# Fitting a minibinder to a Sphingomonas STAS/SEC14 domain

The binder covers a patch of loops and helices on a STAS/SEC14 domain-containing protein from Sphingomonas, where exposed nonpolar side chains lie among polar and charged ones.

Target sequence: MQGEAYHIAVDPLREWVDIKLIGLWDHDTIRRFEADLRRDLTRLPAIGRQRTLFDLSDFIVQVPEVAAGFARLAADPGIASRRIAVIGPAPLLRMQARRVAPGYGFFGDRAEAVQWLNAADADDAPR

Starting binder, 63 residues: DSYYDGYDFESEMDKVLFMWIHTYVYIEYLKQQGLTGEPRYKSLQKRYKRLKKKYIKLRKENQ

The two are predicted to dock like this:
Amino acid sequence: MQGEAYHIAVDPLREWVDIKLIGLWDHDTIRRFEADLRRDLTRLPAIGRQRTLFDLSDFIVQVPEVAAGFARLAADPGIASRRIAVIGPAPLLRMQARRVAPGYGFFGDRAEAVQWLNAADADDAPR
Amino acid sequence: DSYYDGYDFESEMDKVLFMWIHTYVYIEYLKQQGLTGEPRYKSLQKRYKRLKKKYIKLRKENQ
């Protein structure tokens, strides 16, 4: 069918989660993604404290059923992140993603996203 | 379809472009799932053609 649909990388020491989404998904793909994400997040010292980066540069606009699945995940406090940045969605996908998750930051490249995520840390950093 | 009413489009032309391309993606999704025999498949093909025509008309009007 298709190659790899996503990659999830968790850095427990930095409390950083790096996720790449790829291609056109179906219901089975989003179900697997949810299961893998919940499992991988258990490696974090405190779920909800982490910063998360989504790379959407190889993702496309999704059918409504899959987009609704993402909206449910984005609203779930059990897998919430402290801040979420989105990298590289094409214009139509960006519109869909903004509707699904209006509180996320959207950026053209990774360096801008990382800078934005770290700016929030400056407000909370110990002195 | 009320799905698109939840989007904040900057113009009618942007809305029609989004709907046209999104309809294409849904057609491709149904092909990948082997669901080309469903009544929805033919309806989406008709919608695709209608939206393409509407987009081309709107683009000309905004020249």

The binder's second helix lies across target Val61, Val63 and Pro64 and also reaches target Leu92. Its first helix and the following loop meet target Met95, Gln96 and Arg99, while its third helix forms a salt bridge with target Glu65.

All structures and binding changes here are computed predictions, not observations. Each mutant makes its substitutions in the incumbent, the best binder so far, which is initially the starting design.

## The binder's loop and central helix

Y7H changes a loop tyrosine that rests against target Met95, Gln96 and Arg99. The mutant underperforms badly in silico and is dropped. No reliable bound arrangement emerges, but histidine is plausibly too small and polar to cover these long side chains.

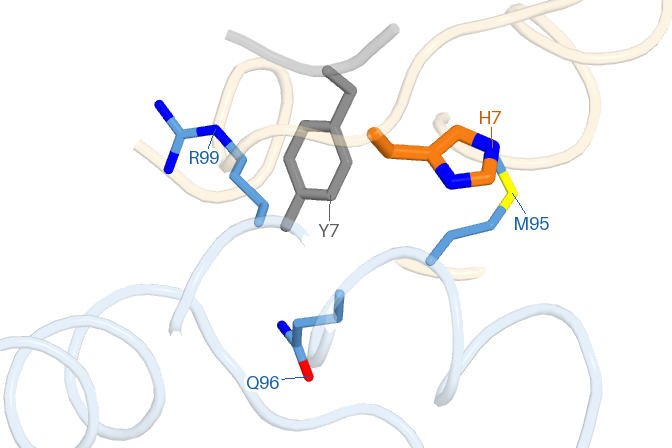
Y7H overlaid on the earlier pose, with the old side chain in gray, the new one in orange, and target Met95, Gln96 and Arg99 in blue. Each close-up shows one of several predicted models, with close polar atoms joined by dashes; a bond that most other predictions lack is treated as absent in the text.

Q32I replaces a second-helix glutamine that only grazes target Leu24. It is expected to hurt, so glutamine stays. The mutant's placement is uncertain, and so faint an original contact does not explain the loss.

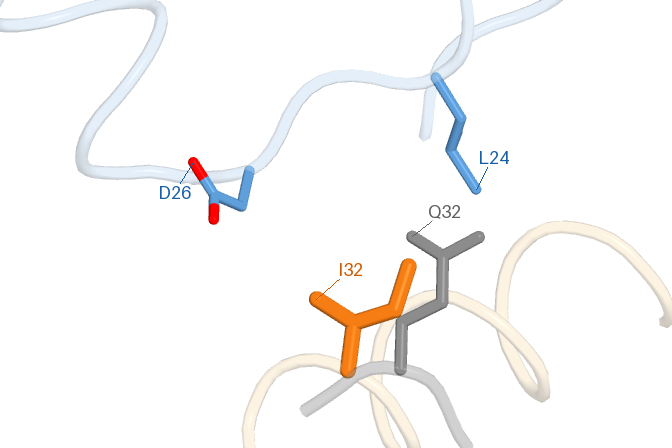
Q32I beside target Leu24 and Asp26.

V25R puts arginine where a second-helix valine sits against target Val61. This is predicted to destabilize the complex severely and is rejected. With no dependable pose to inspect, the likely reason is that a long, charged side chain fits poorly into a close nonpolar contact.

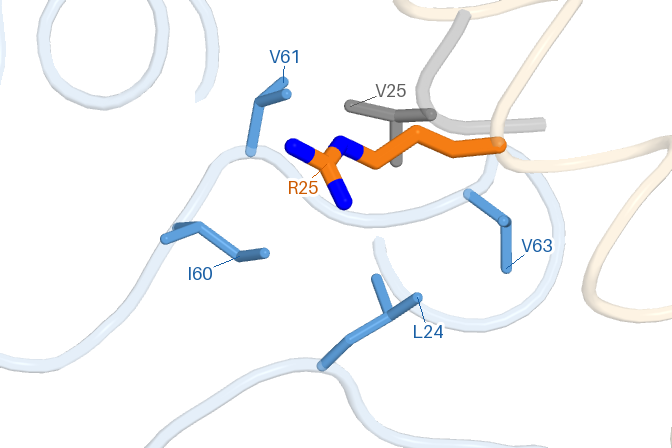
V25R with target Leu24, Ile60, Val61 and Val63.

H22E alters a second-helix histidine that lies against target Val61 and Pro64 and hydrogen-bonds to the backbone of target Gln62. The mutant falls far behind in silico, and the incumbent stands. Its docking is unresolved. Glutamate lacks the ring and ordinarily cannot donate a hydrogen bond, so it may lose both roles.

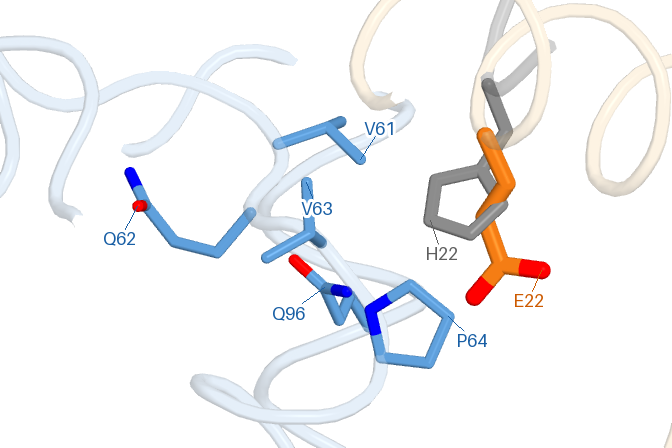
H22E with target Val61, Gln62, Val63, Pro64 and Gln96.

V25F and Q33N together change the second helix's contact with target Val61 and its hydrogen bond to target Asp26. The pair is expected to hurt greatly, and neither is kept. No convincing complex results. Phenylalanine may crowd the interface and the shorter asparagine may miss its partner, but their effects cannot be separated.

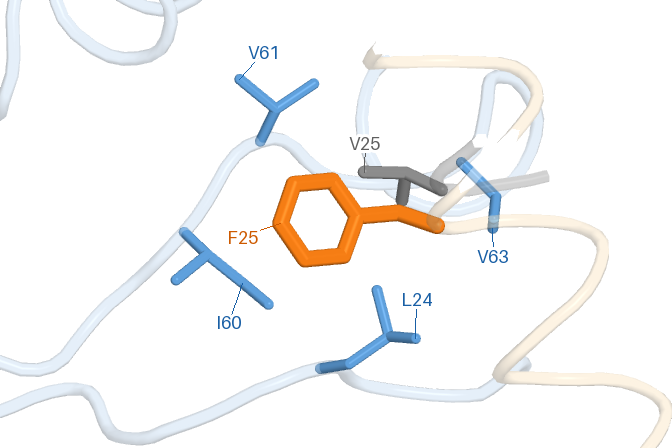
V25F with target Leu24, Ile60, Val61 and Val63.

Y7L returns to the loop tyrosine covering target Met95, Gln96 and Arg99. It underperforms by a wide margin in silico, so tyrosine remains. The binding mode is again unclear. Since neither histidine nor leucine stands in, the site probably favors a large aromatic face.

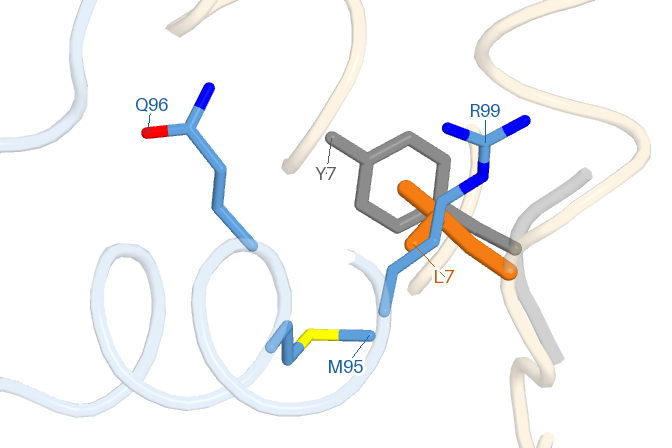
Y7L overlaid on the earlier pose, beside target Met95, Gln96 and Arg99.

F9N and R40H replace a loop phenylalanine touching target Met95 and the third-helix arginine paired with target Glu65. Together they are predicted to destabilize the complex strongly, and both are discarded. The binder cannot be placed reliably. Losing the nonpolar contact, the salt bridge or both could be responsible.

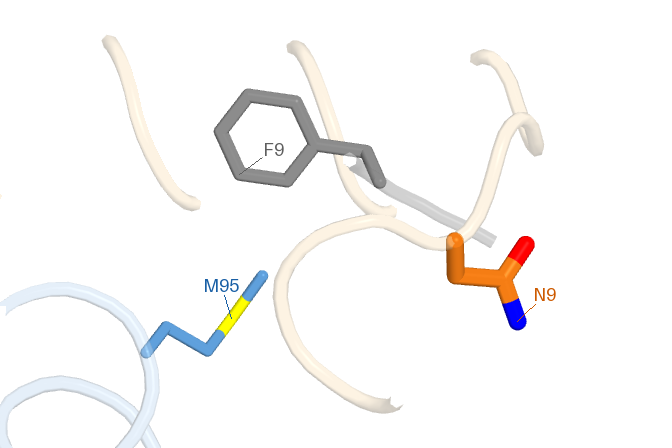
F9N overlaid on the earlier pose, beside target Met95.

## The second helix near target Pro64, Leu92 and Leu24

Y26M replaces a tyrosine that contacts target Val63, Pro64 and Glu65 and hydrogen-bonds to that glutamate. The mutant outperforms the start in silico and becomes the incumbent. Binder Met26 rests on target Pro64 without the hydrogen bond. Elsewhere, binder Val25 gains contact with target Leu24, while binder Tyr7 loses target Met95. A slimmer, flexible side chain may let the helix settle more comfortably.

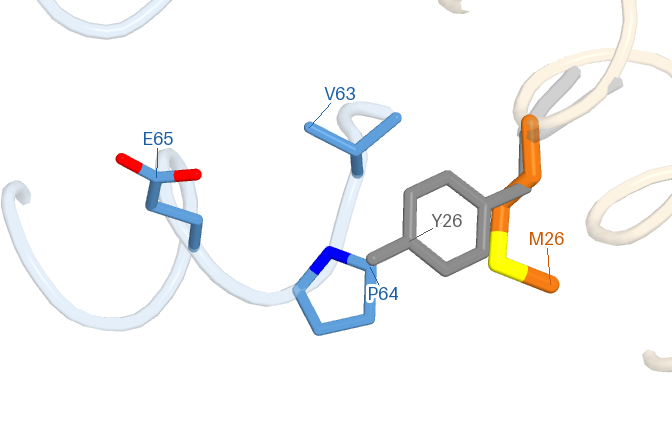
Y26M with target Val63, Pro64 and Glu65.

M26E swaps that methionine, which lies on target Pro64, for glutamate. It is expected to hurt considerably, and methionine is retained. No trustworthy pose is found, perhaps because the carboxylate would face a nonpolar surface with the like charge of target Glu65 nearby.

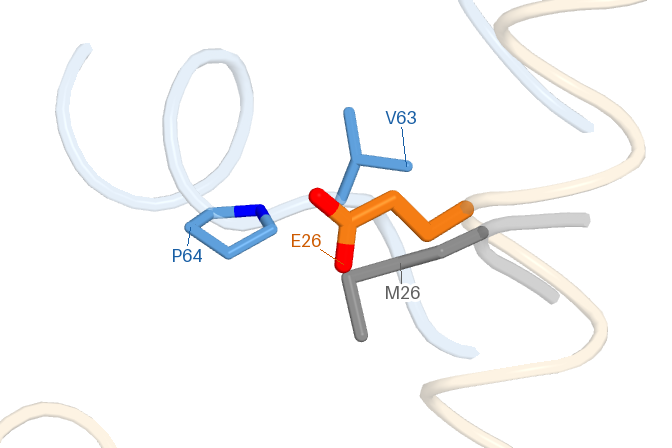
M26E beside target Val63 and Pro64.

I21M changes an isoleucine that meets target Leu92. It is predicted to stabilize the complex and is carried forward. Methionine touches the same leucine, so the contacts alone do not explain the gain, though an unbranched chain may adapt better to that surface.

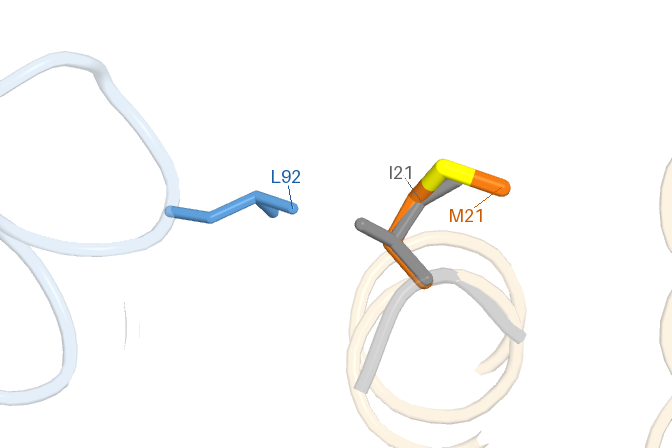
I21M beside target Leu92.

E28I replaces a glutamate that just brushes target Leu24. The substitution is expected to help and joins the incumbent. Isoleucine makes equally marginal contact. Any benefit may come from removing charge near a nonpolar patch or from effects within the binder.

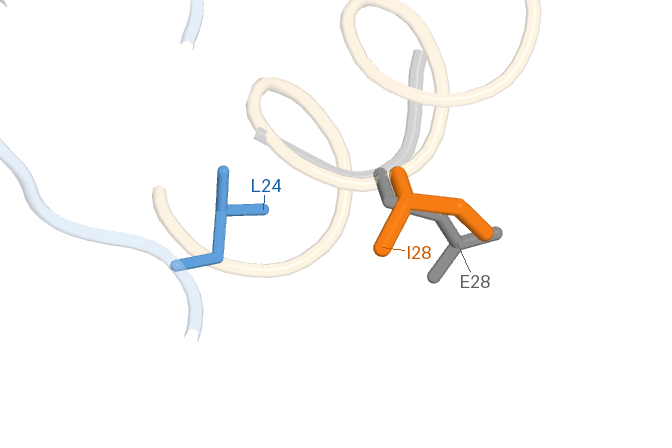
E28I beside target Leu24.

## The flanking helices and the loop

G6P alters a first-helix glycine that initially hydrogen-bonds through its backbone to target Arg99, but only skims it in the incumbent. The mutant underperforms sharply in silico and is set aside. Its position on the target is undetermined. Proline restricts the backbone and lacks an amide hydrogen, so it probably distorts the approach to binder Tyr7.

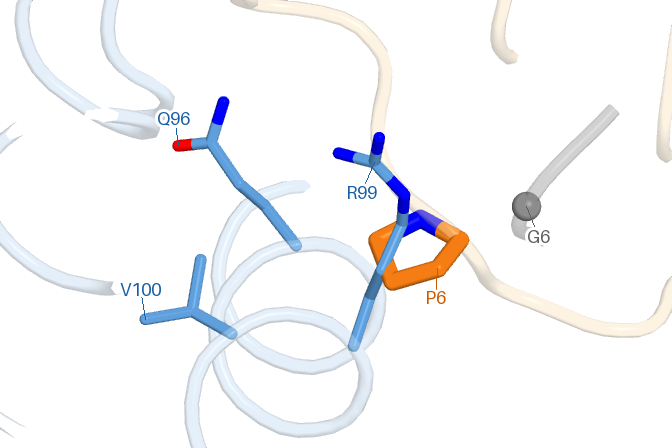
G6P overlaid on the earlier pose, with target Gln96, Arg99 and Val100.

R40W replaces the third-helix arginine, now only loosely in touch with target Glu65. This is expected to hurt, so arginine stays. Tryptophan finds no consistent partner on the target, which suggests that a positive charge near the glutamate is more useful than bulk.

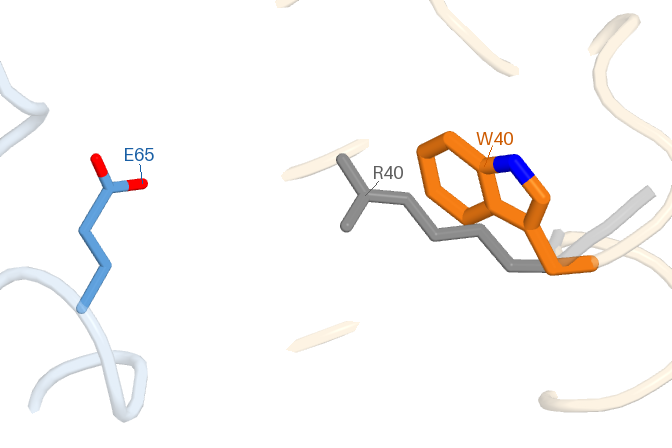
R40W beside target Glu65.

F9I exchanges the loop phenylalanine on target Met95 for another nonpolar residue. It is predicted to destabilize the complex greatly and is not adopted. No clear bound structure emerges. Aromatic rings often pair well with methionine, and a shorter, branched side chain may not reproduce that fit.

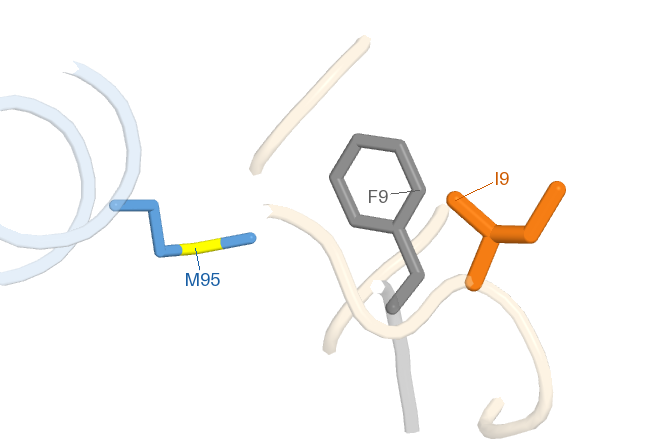
F9I beside target Met95.

## Across the interface, from target Leu24 to Met95

M21R and Y29W change two second-helix residues, the methionine on target Leu92 and a tyrosine against target Asp26 and Val63. The double mutant outperforms the incumbent in silico and takes its place.

Binder Arg21 still touches target Leu92, presumably through its hydrocarbon stem. Binder Trp29 gives up target Asp26, spreads over target Leu24, His27, Val63 and Glu65, and hydrogen-bonds to the backbone of target Trp25. The broad indole and its NH donor offer a plausible explanation, but neither substitution is tested alone, so the credit belongs to the pair.

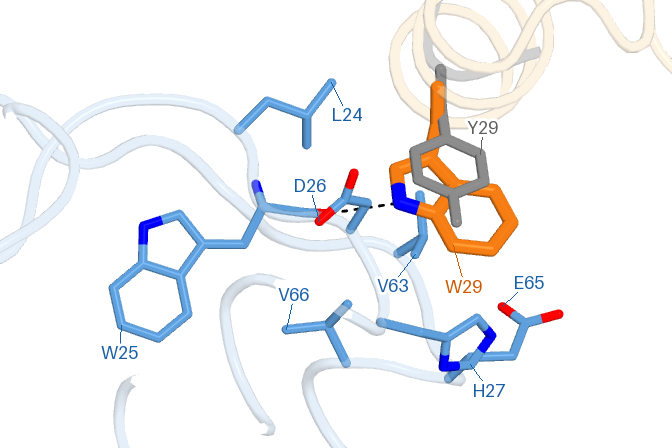
Y29W with target Leu24, Trp25, Asp26, His27, Val63, Glu65 and Val66.

F9I is now made in this incumbent, where the loop phenylalanine still meets target Met95. Once more it is expected to hurt badly, and phenylalanine is kept. The pose remains ill defined, and the same result in both backgrounds suggests that the ring's shape or reach matters.

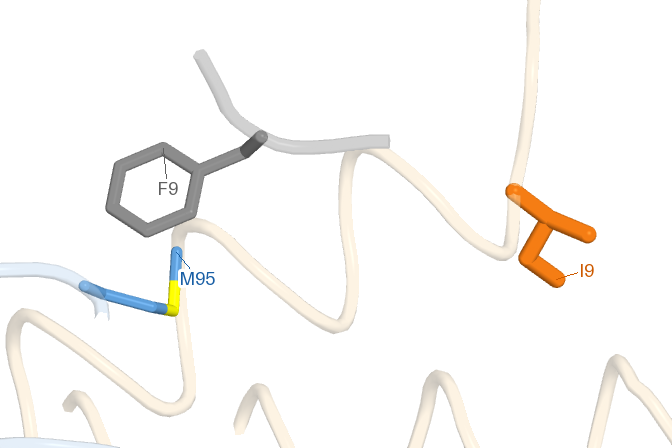
F9I overlaid on the earlier pose, next to target Met95.

V25A trims the valine lying against target Leu24 and Val61. The mutant underperforms heavily in silico and is dropped. Alanine only grazes target Ile60, Val61 and Leu92, and the binder shifts. Binder Tyr3, Met26 and Trp29 pick up target Ala67, Leu24 and Gly23, respectively, but binder Phe9 leaves target Met95, and binder His22 and Met26 leave target Pro64. Taken with the earlier mutants here, this suggests that valine's size and nonpolar character help seat the helix.

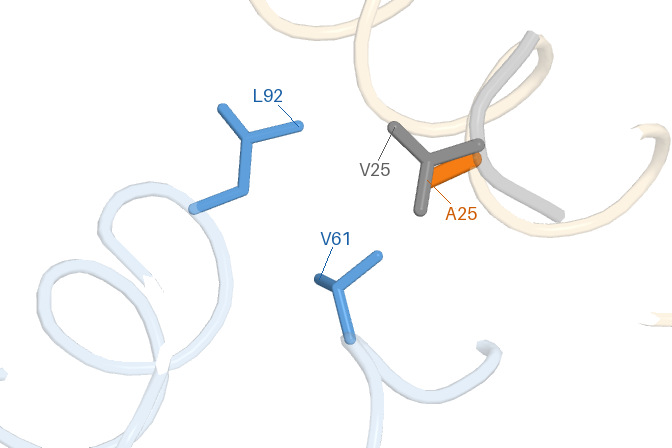
V25A with the old binder overlaid on the new pose, beside target Val61 and Leu92.

H22E is tried in the current background, where histidine still contacts target Val61 and Pro64 and bonds to the backbone of target Gln62. It is predicted to destabilize the complex severely, so histidine stays. Again there is no credible docking, consistent with a carboxylate being a poor match for this sheltered spot.

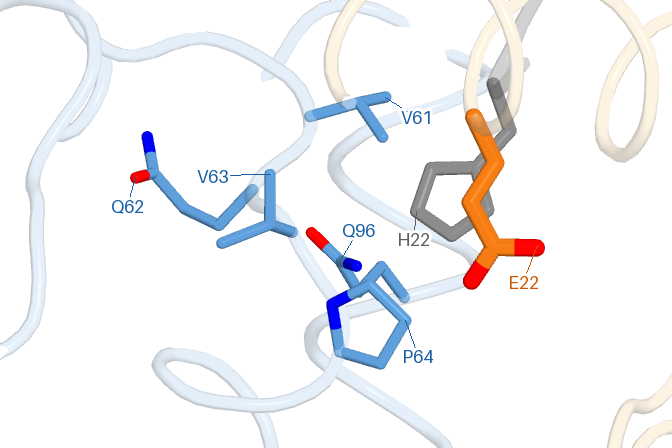
H22E alongside target Val61, Gln62, Val63, Pro64 and Gln96.

M26R introduces a positive charge where methionine now touches target Val63 and Pro64. It is expected to hurt greatly, and the incumbent is unchanged. Arginine holds no lasting target contact, the binder moves, and binder Trp29 loses target Glu65. Since glutamate also fares poorly here, the patch seems to disfavor either charge.

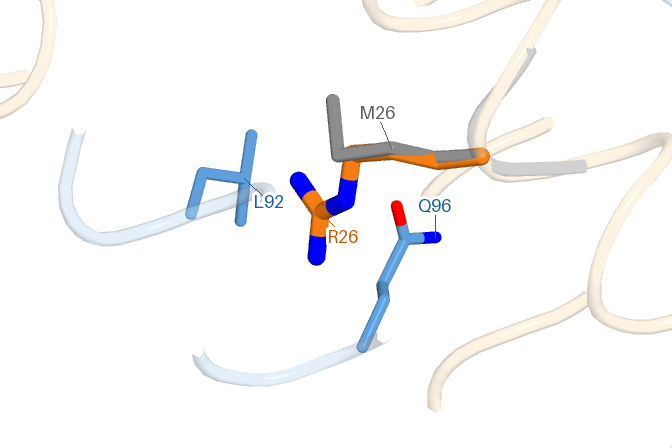
M26R with the old binder overlaid on the new pose, and target Leu92 and Gln96 drawn.

## What the target surface favors

The best design overall carries I21R, Y26M, E28I and Y29W relative to the start. It far outperforms the start in silico, and its interface is modelled with confidence.

Final binder: DSYYDGYDFESEMDKVLFMWRHTYVMIIWLKQQGLTGEPRYKSLQKRYKRLKKKYIKLRKENQ

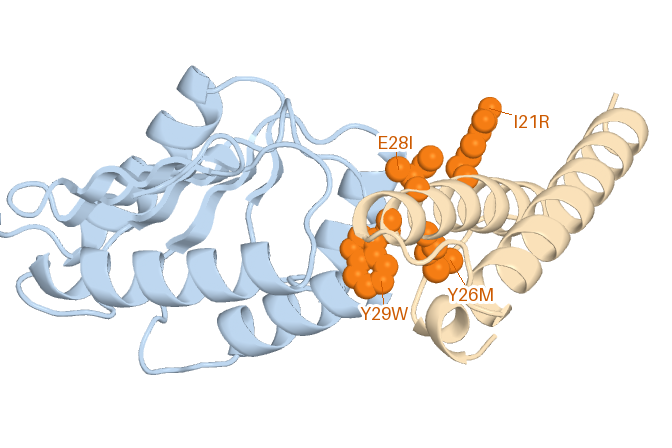
The final complex, with the target in pale blue, the binder in pale orange, and side chains that differ from the start as orange spheres.

The predictions favor a closely fitted second helix. That means binder His22 bonding to the backbone of target Gln62, a compact Val25 against target Leu24 and Val61, and a flexible, uncharged Met26 over target Val63 and Pro64. They also favor a long, unbranched side chain at binder position 21 against target Leu92, isoleucine over glutamate at position 28, and Trp29, at least alongside Arg21.

On the flanks, they favor the aromatic rings of binder Tyr7 and Phe9 around target Met95, glycine at position 6, and binder Arg40, which forms a salt bridge with target Glu65 in the final model. Binder Tyr3 and Phe18 also make contacts, but their alternatives are untested.

The predictions argue against charge at binder positions 25 and 26, glutamate at 22, alanine or probably a bulky ring at 25, proline at 6, tryptophan at 40, isoleucine at 32, and smaller replacements for the loop's aromatic residues.